Q: The target is a nucleotide-binding universal stress protein of the UspA family, from Silvimonas.

Target sequence: MSTILVPVDGSAAAMHAMQFAARLALHDSSLKLQLLNVQSPTLAGSLLEGIGSTVPLHQIMREQGEAVLEPYVKELTGRGIPFDAQVRNGRAADVICNHARSHNALRIVMGTAGTPASNYLFGSVAYAVVAESPVPVTLVK

Starting binder: MHLSPSELARELFAEEMRRNRRRARKKKGDDDDDDEDEYLVLTFNAGGLTPEEKEILLLVFALFINYKQ

Predicted complex (target, then binder):
Amino acid sequence: MSTILVPVDGSAAAMHAMQFAARLALHDSSLKLQLLNVQSPTLAGSLLEGIGSTVPLHQIMREQGEAVLEPYVKELTGRGIPFDAQVRNGRAADVICNHARSHNALRIVMGTAGTPASNYLFGSVAYAVVAESPVPVTLVK
Amino acid sequence: MHLSPSELARELFAEEMRRNRRRARKKKGDDDDDDEDEYLVLTFNAGGLTPEEKEILLLVFALFINYKQ
Repeated sequence: MSTILVPVDGSAAAMHAMQFAARLALHDSSLKLQLLNVQSPTLAGSLLEGIGSTVPLHQIMREQGEAVLEPYVKELTGRGIPFDAQVRNGRAADVICNHARSHNALRIVMGTAGTPASNYLFGSVAYAVVAESPVPVTLVK
Repeated sequence: MHLSPSELARELFAEEMRRNRRRARKKKGDDDDDDEDEYLVLTFNAGGLTPEEKEILLLVFALFINYKQ
């Protein structure tokens, strides 16, 4: 099966982009989706180190990313779309592009805006991904 | 006469937006009918581009990001 990589950040724009990718997979049984959420350790890491947390940082970030993925996973599961989902840590554009390369993604499908509550403006991630991606990038508005 | 990078990007973007509009108008609901979700999409492929071509691509990106639906 060929993979469409779908980075998501919890925004409505990411949901819209995922729904476009899901429509592609509905009309082409050779396609599966791969949801990807990227967590940045910068702010969260500083806060947790400052309070001396006993919970490992990677566990906290994984749980945060799984919470972000939940509405997307729920929708794709309910629609019977073949997919998998991952949380990764790092700079979003780097992680997305490296993931697309190492998993031989057919293309990346992503939105153009992030949530106001996000520490990452999805537009700046989209710019970097378009500039750096080893595969075609479809932006959805 | 030739176009500057920004003029060329505008021409490419305008052509892509005309294609998006034509596709939307031509949907006829031949199967399960359109789900009524309209998507404005644009695909970018920077692989193998010269720096000059990549500059044009990123200018098209900026036009798309700022495009009002």

A: The structures are computed, and what each substitution does is inferred from those predictions, not measured.

Q: What happens with F44→V, in the binder's strand?

A: It is expected to reduce affinity. F44 rests against target V130 and L139, and its backbone hydrogen-bonds to target V137. Valine keeps that bond and the V130 contact but loses L139, probably because it is too short to span this hydrophobic patch. The starting design remains the incumbent.

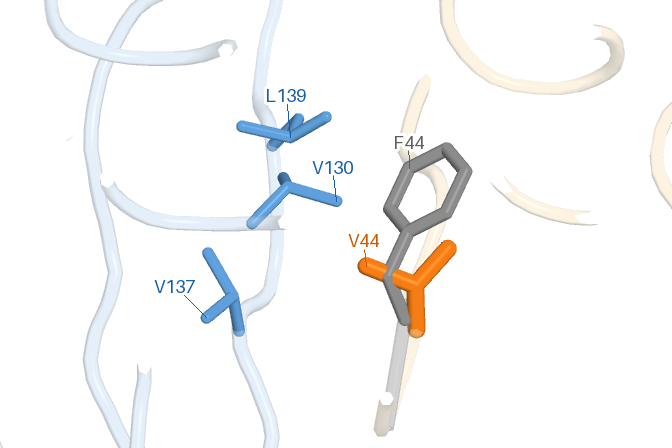
F44→V beside target V130, V137 and L139, with the old side chain gray, the new one orange and target residues blue. The close-ups each come from a single predicted structure, whose polar contacts are dashed; the discussion ignores those that don't recur across predictions.

Q: And I65→H, in the binder's second helix?

A: Affinity is expected to fall sharply, so I65 stays. Histidine preserves the backbone hydrogen bond to target K141 but gives up isoleucine's contact with target T112. Binder N45, L58 and F61 each lose a contact too, while A46 gains target V135. A polar ring seems to fit poorly here, unsettling the surrounding interface.

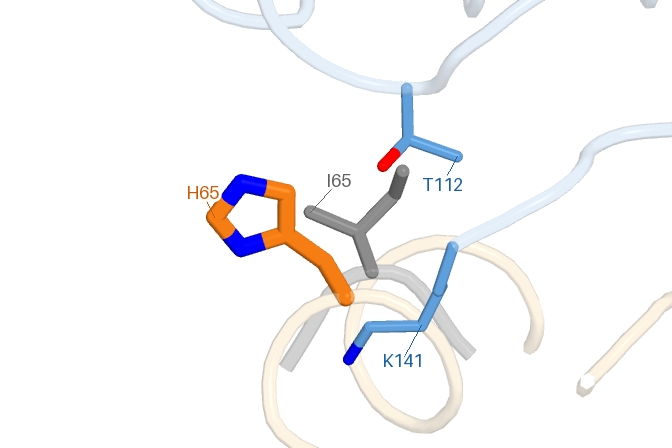
I65→H with target T112 and K141.

Q: What about D37→E in a binder loop, together with F61→N in the second helix?

A: The pair is expected to reduce affinity greatly and is dropped. D37 only grazes target R23, whereas F61 lies against target A126, Y127, V130 and L139. The mutant cannot be placed reliably on the target. A polar amide on that hydrophobic surface is a plausible cause, but the two substitutions cannot be separated.

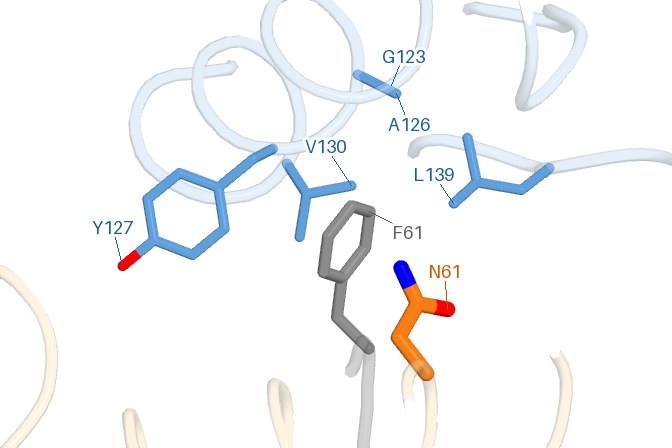
F61→N laid onto the earlier design's pose, with target G123, A126, Y127, V130 and L139.

Q: How does F61→A fare?

A: This substitution is expected to enhance affinity, and the mutant becomes the incumbent. Alanine merely brushes target V130, but its neighbours gain contacts: binder L58 with target V130, A62 with Y127, and I65 with A126. The bulky ring may have been holding the helix away, and a small nonpolar residue would let it settle closer.

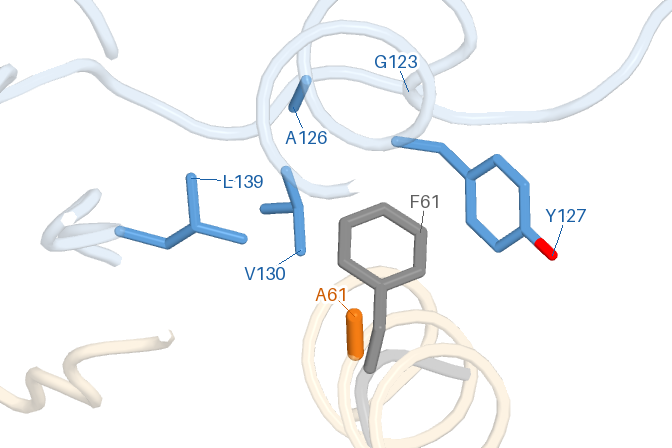
F61→A with target G123, A126, Y127, V130 and L139.

Q: What does D32→E do in the binder's acidic loop?

A: Predicted affinity is essentially unchanged. Neither residue makes a lasting contact with the target, and the charge is the same. The incumbent keeps D32.

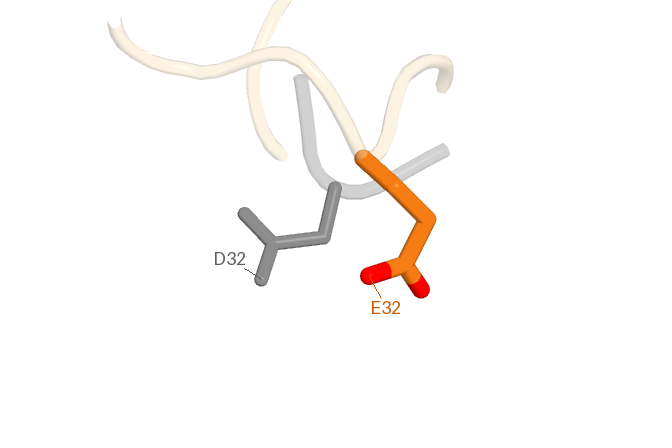
D32→E, with no target residue near enough to be drawn.

Q: Suppose the binder takes both D37→N and F44→W?

A: A large reduction in affinity is expected, and neither is kept. N37 gains hydrogen bonds to target H16 and the K141 backbone. W44, however, lies against target V135, P136 and V137, losing phenylalanine's contacts with V130 and L139 and the backbone bond to V137. Binder N45 also leaves target P136. Tryptophan may be too large for the original site, though N37 could share the blame.

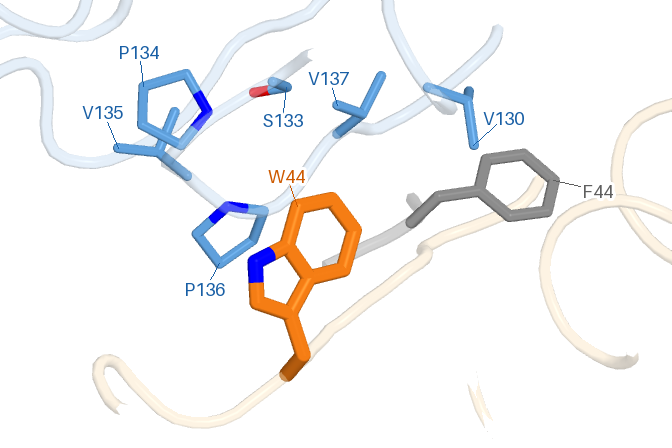
F44→W with the old binder laid onto the new pose, showing target V130, S133, P134, V135, P136 and V137.

Q: What comes of L57→G with F64→L, both in the second helix?

A: Together they are expected to reduce affinity, so the incumbent stands. Glycine removes a marginal contact with target V130 and generally weakens helices. L64 retains phenylalanine's contacts with target L139 and K141 and adds T112. Elsewhere, binder A46 gains target P134 and V135, but Y39 loses Q19 and R23, and L40 loses its packing with K141. The binder appears to shift, and either substitution could be responsible.

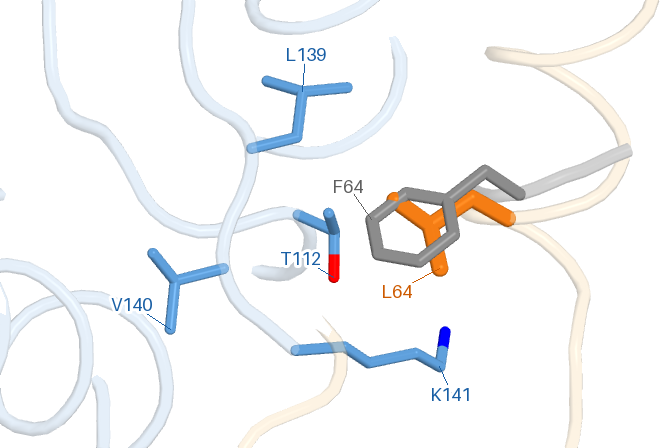
F64→L with target T112, L139, V140 and K141.

Q: And T43→D in the strand, combined with I65→H?

A: This mutant is expected to reduce affinity severely and is set aside. In the incumbent, T43 hydrogen-bonds to target T138, and I65 nestles among target T112, A126, Y127 and L139. With both replaced, no dependable binding arrangement emerges. I65→H was damaging alone in the starting design, so it may be enough to explain this; aspartate's part is unknown.

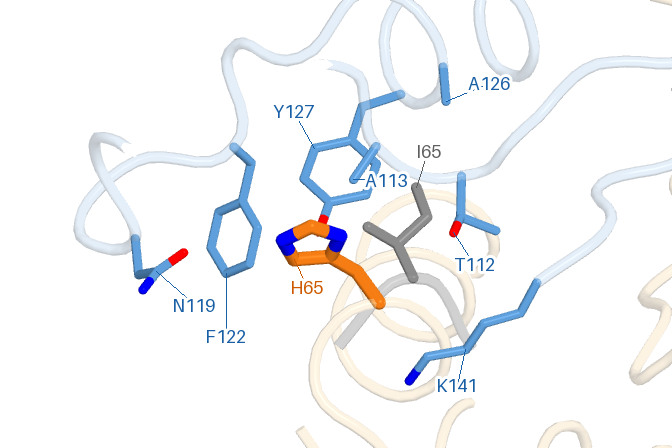
I65→H with target T112, A113, N119, F122, A126, Y127 and K141.

Q: What does F64→L do by itself?

A: Expected affinity drops steeply, and F64 stays. Phenylalanine lies against target L139 and K141, while the leucine mutant has no well-defined position on the target. The broad aromatic ring may provide coverage that leucine cannot. The contacts do not explain why the loss was milder alongside L57→G.

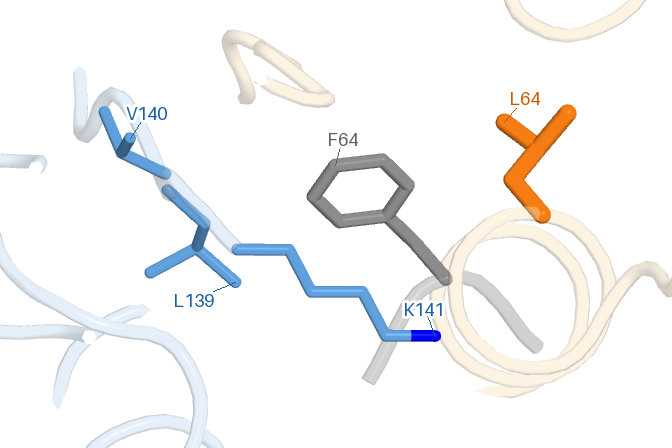
F64→L with target L139, V140 and K141.

Q: How about L58→V in the second helix, with Y67→N near the binder's C-terminus?

A: They are expected to reduce affinity substantially and are not carried forward. L58 reaches target Y127, V130 and A131, but valine reaches only A131. N67 keeps the backbone hydrogen bond to target K141. Binder L57 picks up V130, while Y39, N45 and I65 each lose a contact. Valine's shorter reach and poorer suitability for helices are likely factors, although neither substitution is isolated.

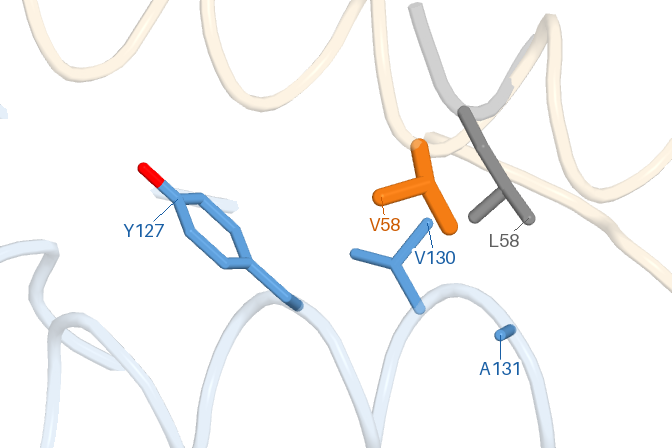
L58→V with target Y127, V130 and A131.

Q: What is the effect of N66→D, at the end of that helix?

A: No real change in affinity is expected. Both residues only skim target K141, so the added negative charge apparently finds little to pair with. N66 is retained.

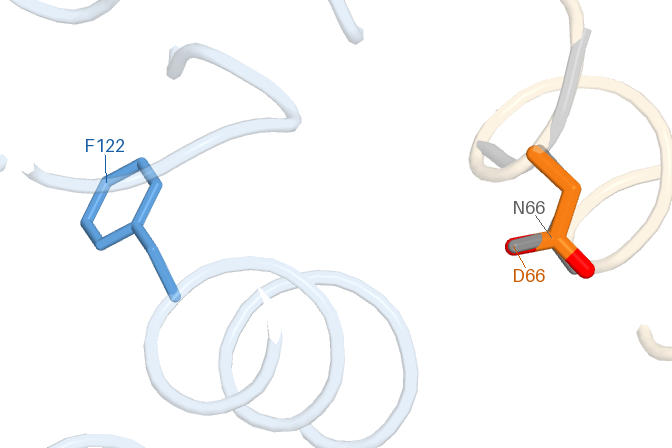
N66→D with target F122.

Q: And R19→A in the binder's first helix, plus Y39→F just before the strand?

A: Expected affinity stays about level, and the incumbent is unchanged. Binder position 19 makes no persistent target contact with either side chain. F39 meets target H16, Q19, F20 and R23 just as tyrosine does, suggesting that the ring matters more than the hydroxyl.

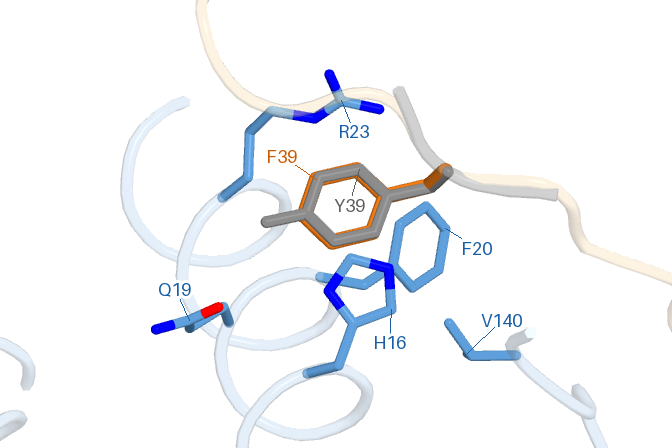
Y39→F with target H16, Q19, F20, R23 and V140.

Q: What about G47→Q, in the loop after the binder's strand?

A: The prediction is for much the same affinity, so it is not adopted. Glycine has no stable contact, while glutamine hydrogen-bonds to the backbone of target S133 and leans against P134. Such contacts may repay little more than the cost of ordering a flexible side chain and displacing water.

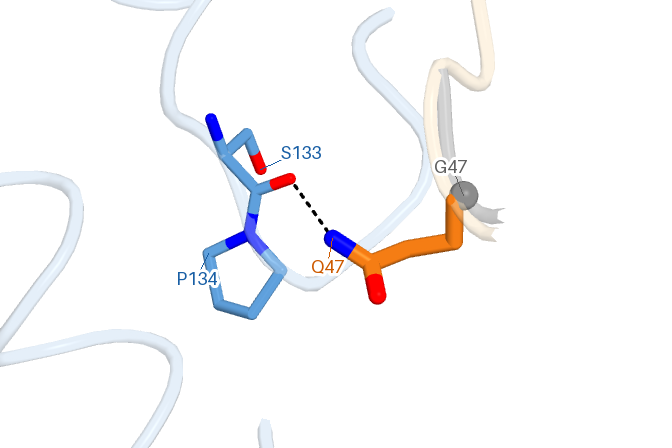
G47→Q with target S133 and P134.

Q: What if G47→Q is paired with L42→I in the strand?

A: The combination is expected to enhance affinity, and both join F61→A in the new incumbent. Q47 again meets target S133 and P134, I42 keeps leucine's backbone hydrogen bond with target L139, and binder Y67 now rests against target K141. Since G47→Q alone was neutral, the gain points to isoleucine, by itself or in concert with glutamine. Its branching near the backbone favors strands and may steady the pairing.

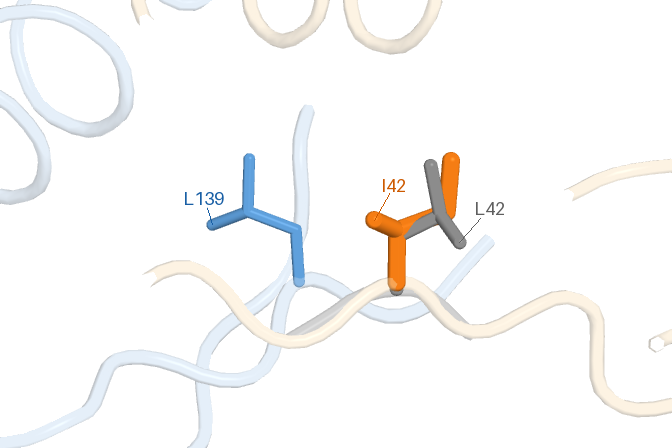
L42→I with target L139.

Q: How does the binder respond to F64→Q?

A: Affinity is expected to suffer a large reduction, so the substitution is rejected. In this incumbent F64 contacts target T112, L139 and K141; with glutamine, the binder's placement becomes uncertain. As leucine also fared poorly, polarity is probably not the whole explanation, and the ring's size and shape seem to count.

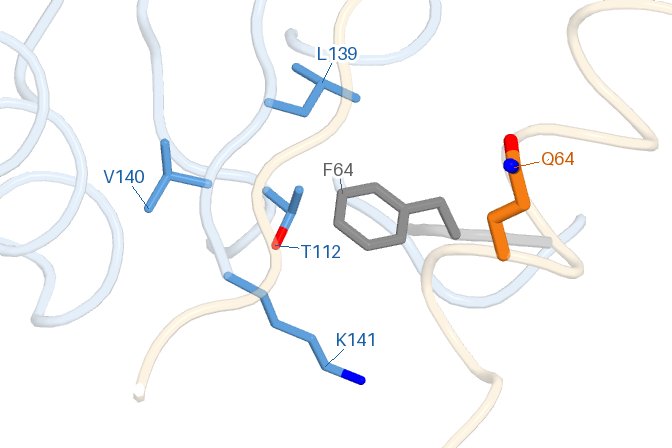
F64→Q with target T112, L139, V140 and K141.

Q: And I42→Q?

A: It is expected to reduce affinity, and I42 stays. The backbone bond with target L139 survives. Binder Y39 gains a hydrogen bond to target Q19 but loses F20 and R23, and V41 loses target T138. Position 42 may act indirectly, with a hydrophobic, strand-favoring residue holding its neighbours in place better than glutamine does.

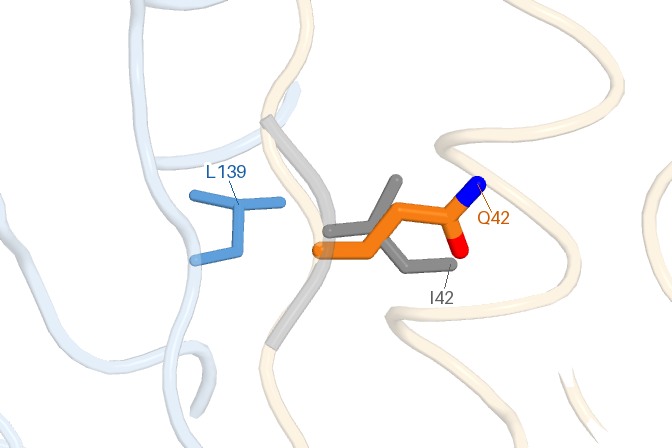
I42→Q with target L139.

Q: What does D32→E do in the present incumbent?

A: Little or no shift in affinity is expected, so D32 remains. Aspartate has no regular partner, whereas glutamate now forms a salt bridge with target R23. Binder Y39 loses its own contact with R23, so the effects may cancel, or a salt bridge from a flexible loop may simply be worth little.

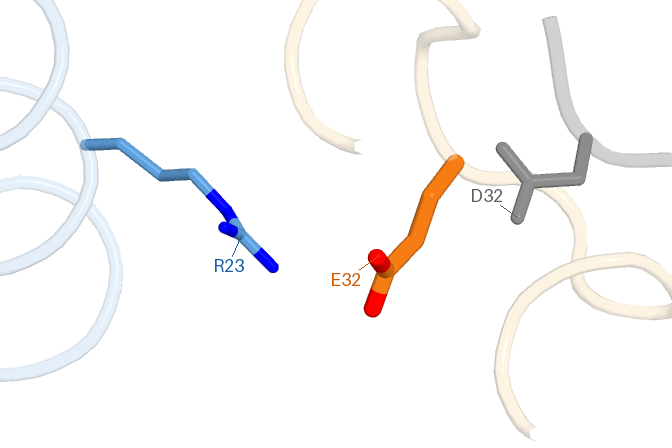
D32→E near target R23, with the old binder laid onto the new pose.

Q: Which design is best overall?

A: The one carrying L42→I, G47→Q and F61→A. It has a confidently modelled interface and is expected to bind more tightly than the starting design.

Final binder: MHLSPSELARELFAEEMRRNRRRARKKKGDDDDDDEDEYLVITFNAQGLTPEEKEILLLVAALFINYKQ

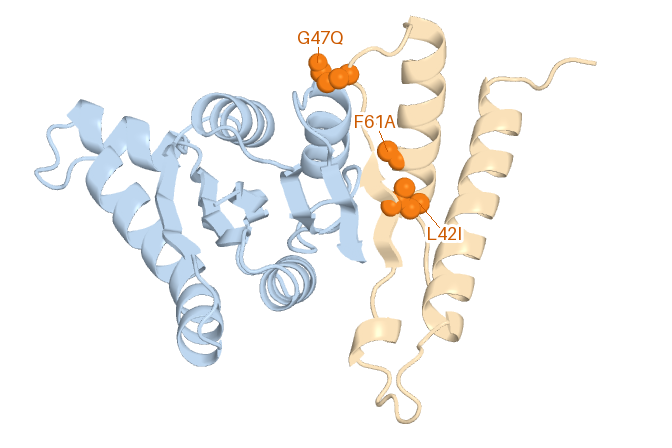
The whole final complex, with the target pale blue, the binder pale orange and side chains that differ from the start as orange spheres.

Q: What does this target want from a binder?

A: The predictions favor a strand paired with the target's own, with a helix covering the hydrophobic surface beside it. Binder L40, I42 and F44 make backbone hydrogen bonds with target K141, L139 and V137, and T43 bonds to T138. Position 42 does best with isoleucine, at least alongside Q47. Position 44 suits phenylalanine, which spans target V130 and L139. At 39, either tyrosine or phenylalanine can cover target H16, Q19, F20 and R23.

In the helix, the predictions favor leucine at 58 against target Y127, V130 and A131, a small nonpolar residue at 61, phenylalanine at 64 against L139 and K141, and isoleucine at 65 among T112, A126, Y127 and L139.

They argue against valine at 44, glutamine at 42, leucine or glutamine at 64, and histidine at 65. Tryptophan at 44, valine at 58 and asparagine at 61 are suspect, though seen only in double mutants. Peripheral polar substitutions at 32, 47 and 66 do little on their own for predicted affinity, even when they add a hydrogen bond or salt bridge.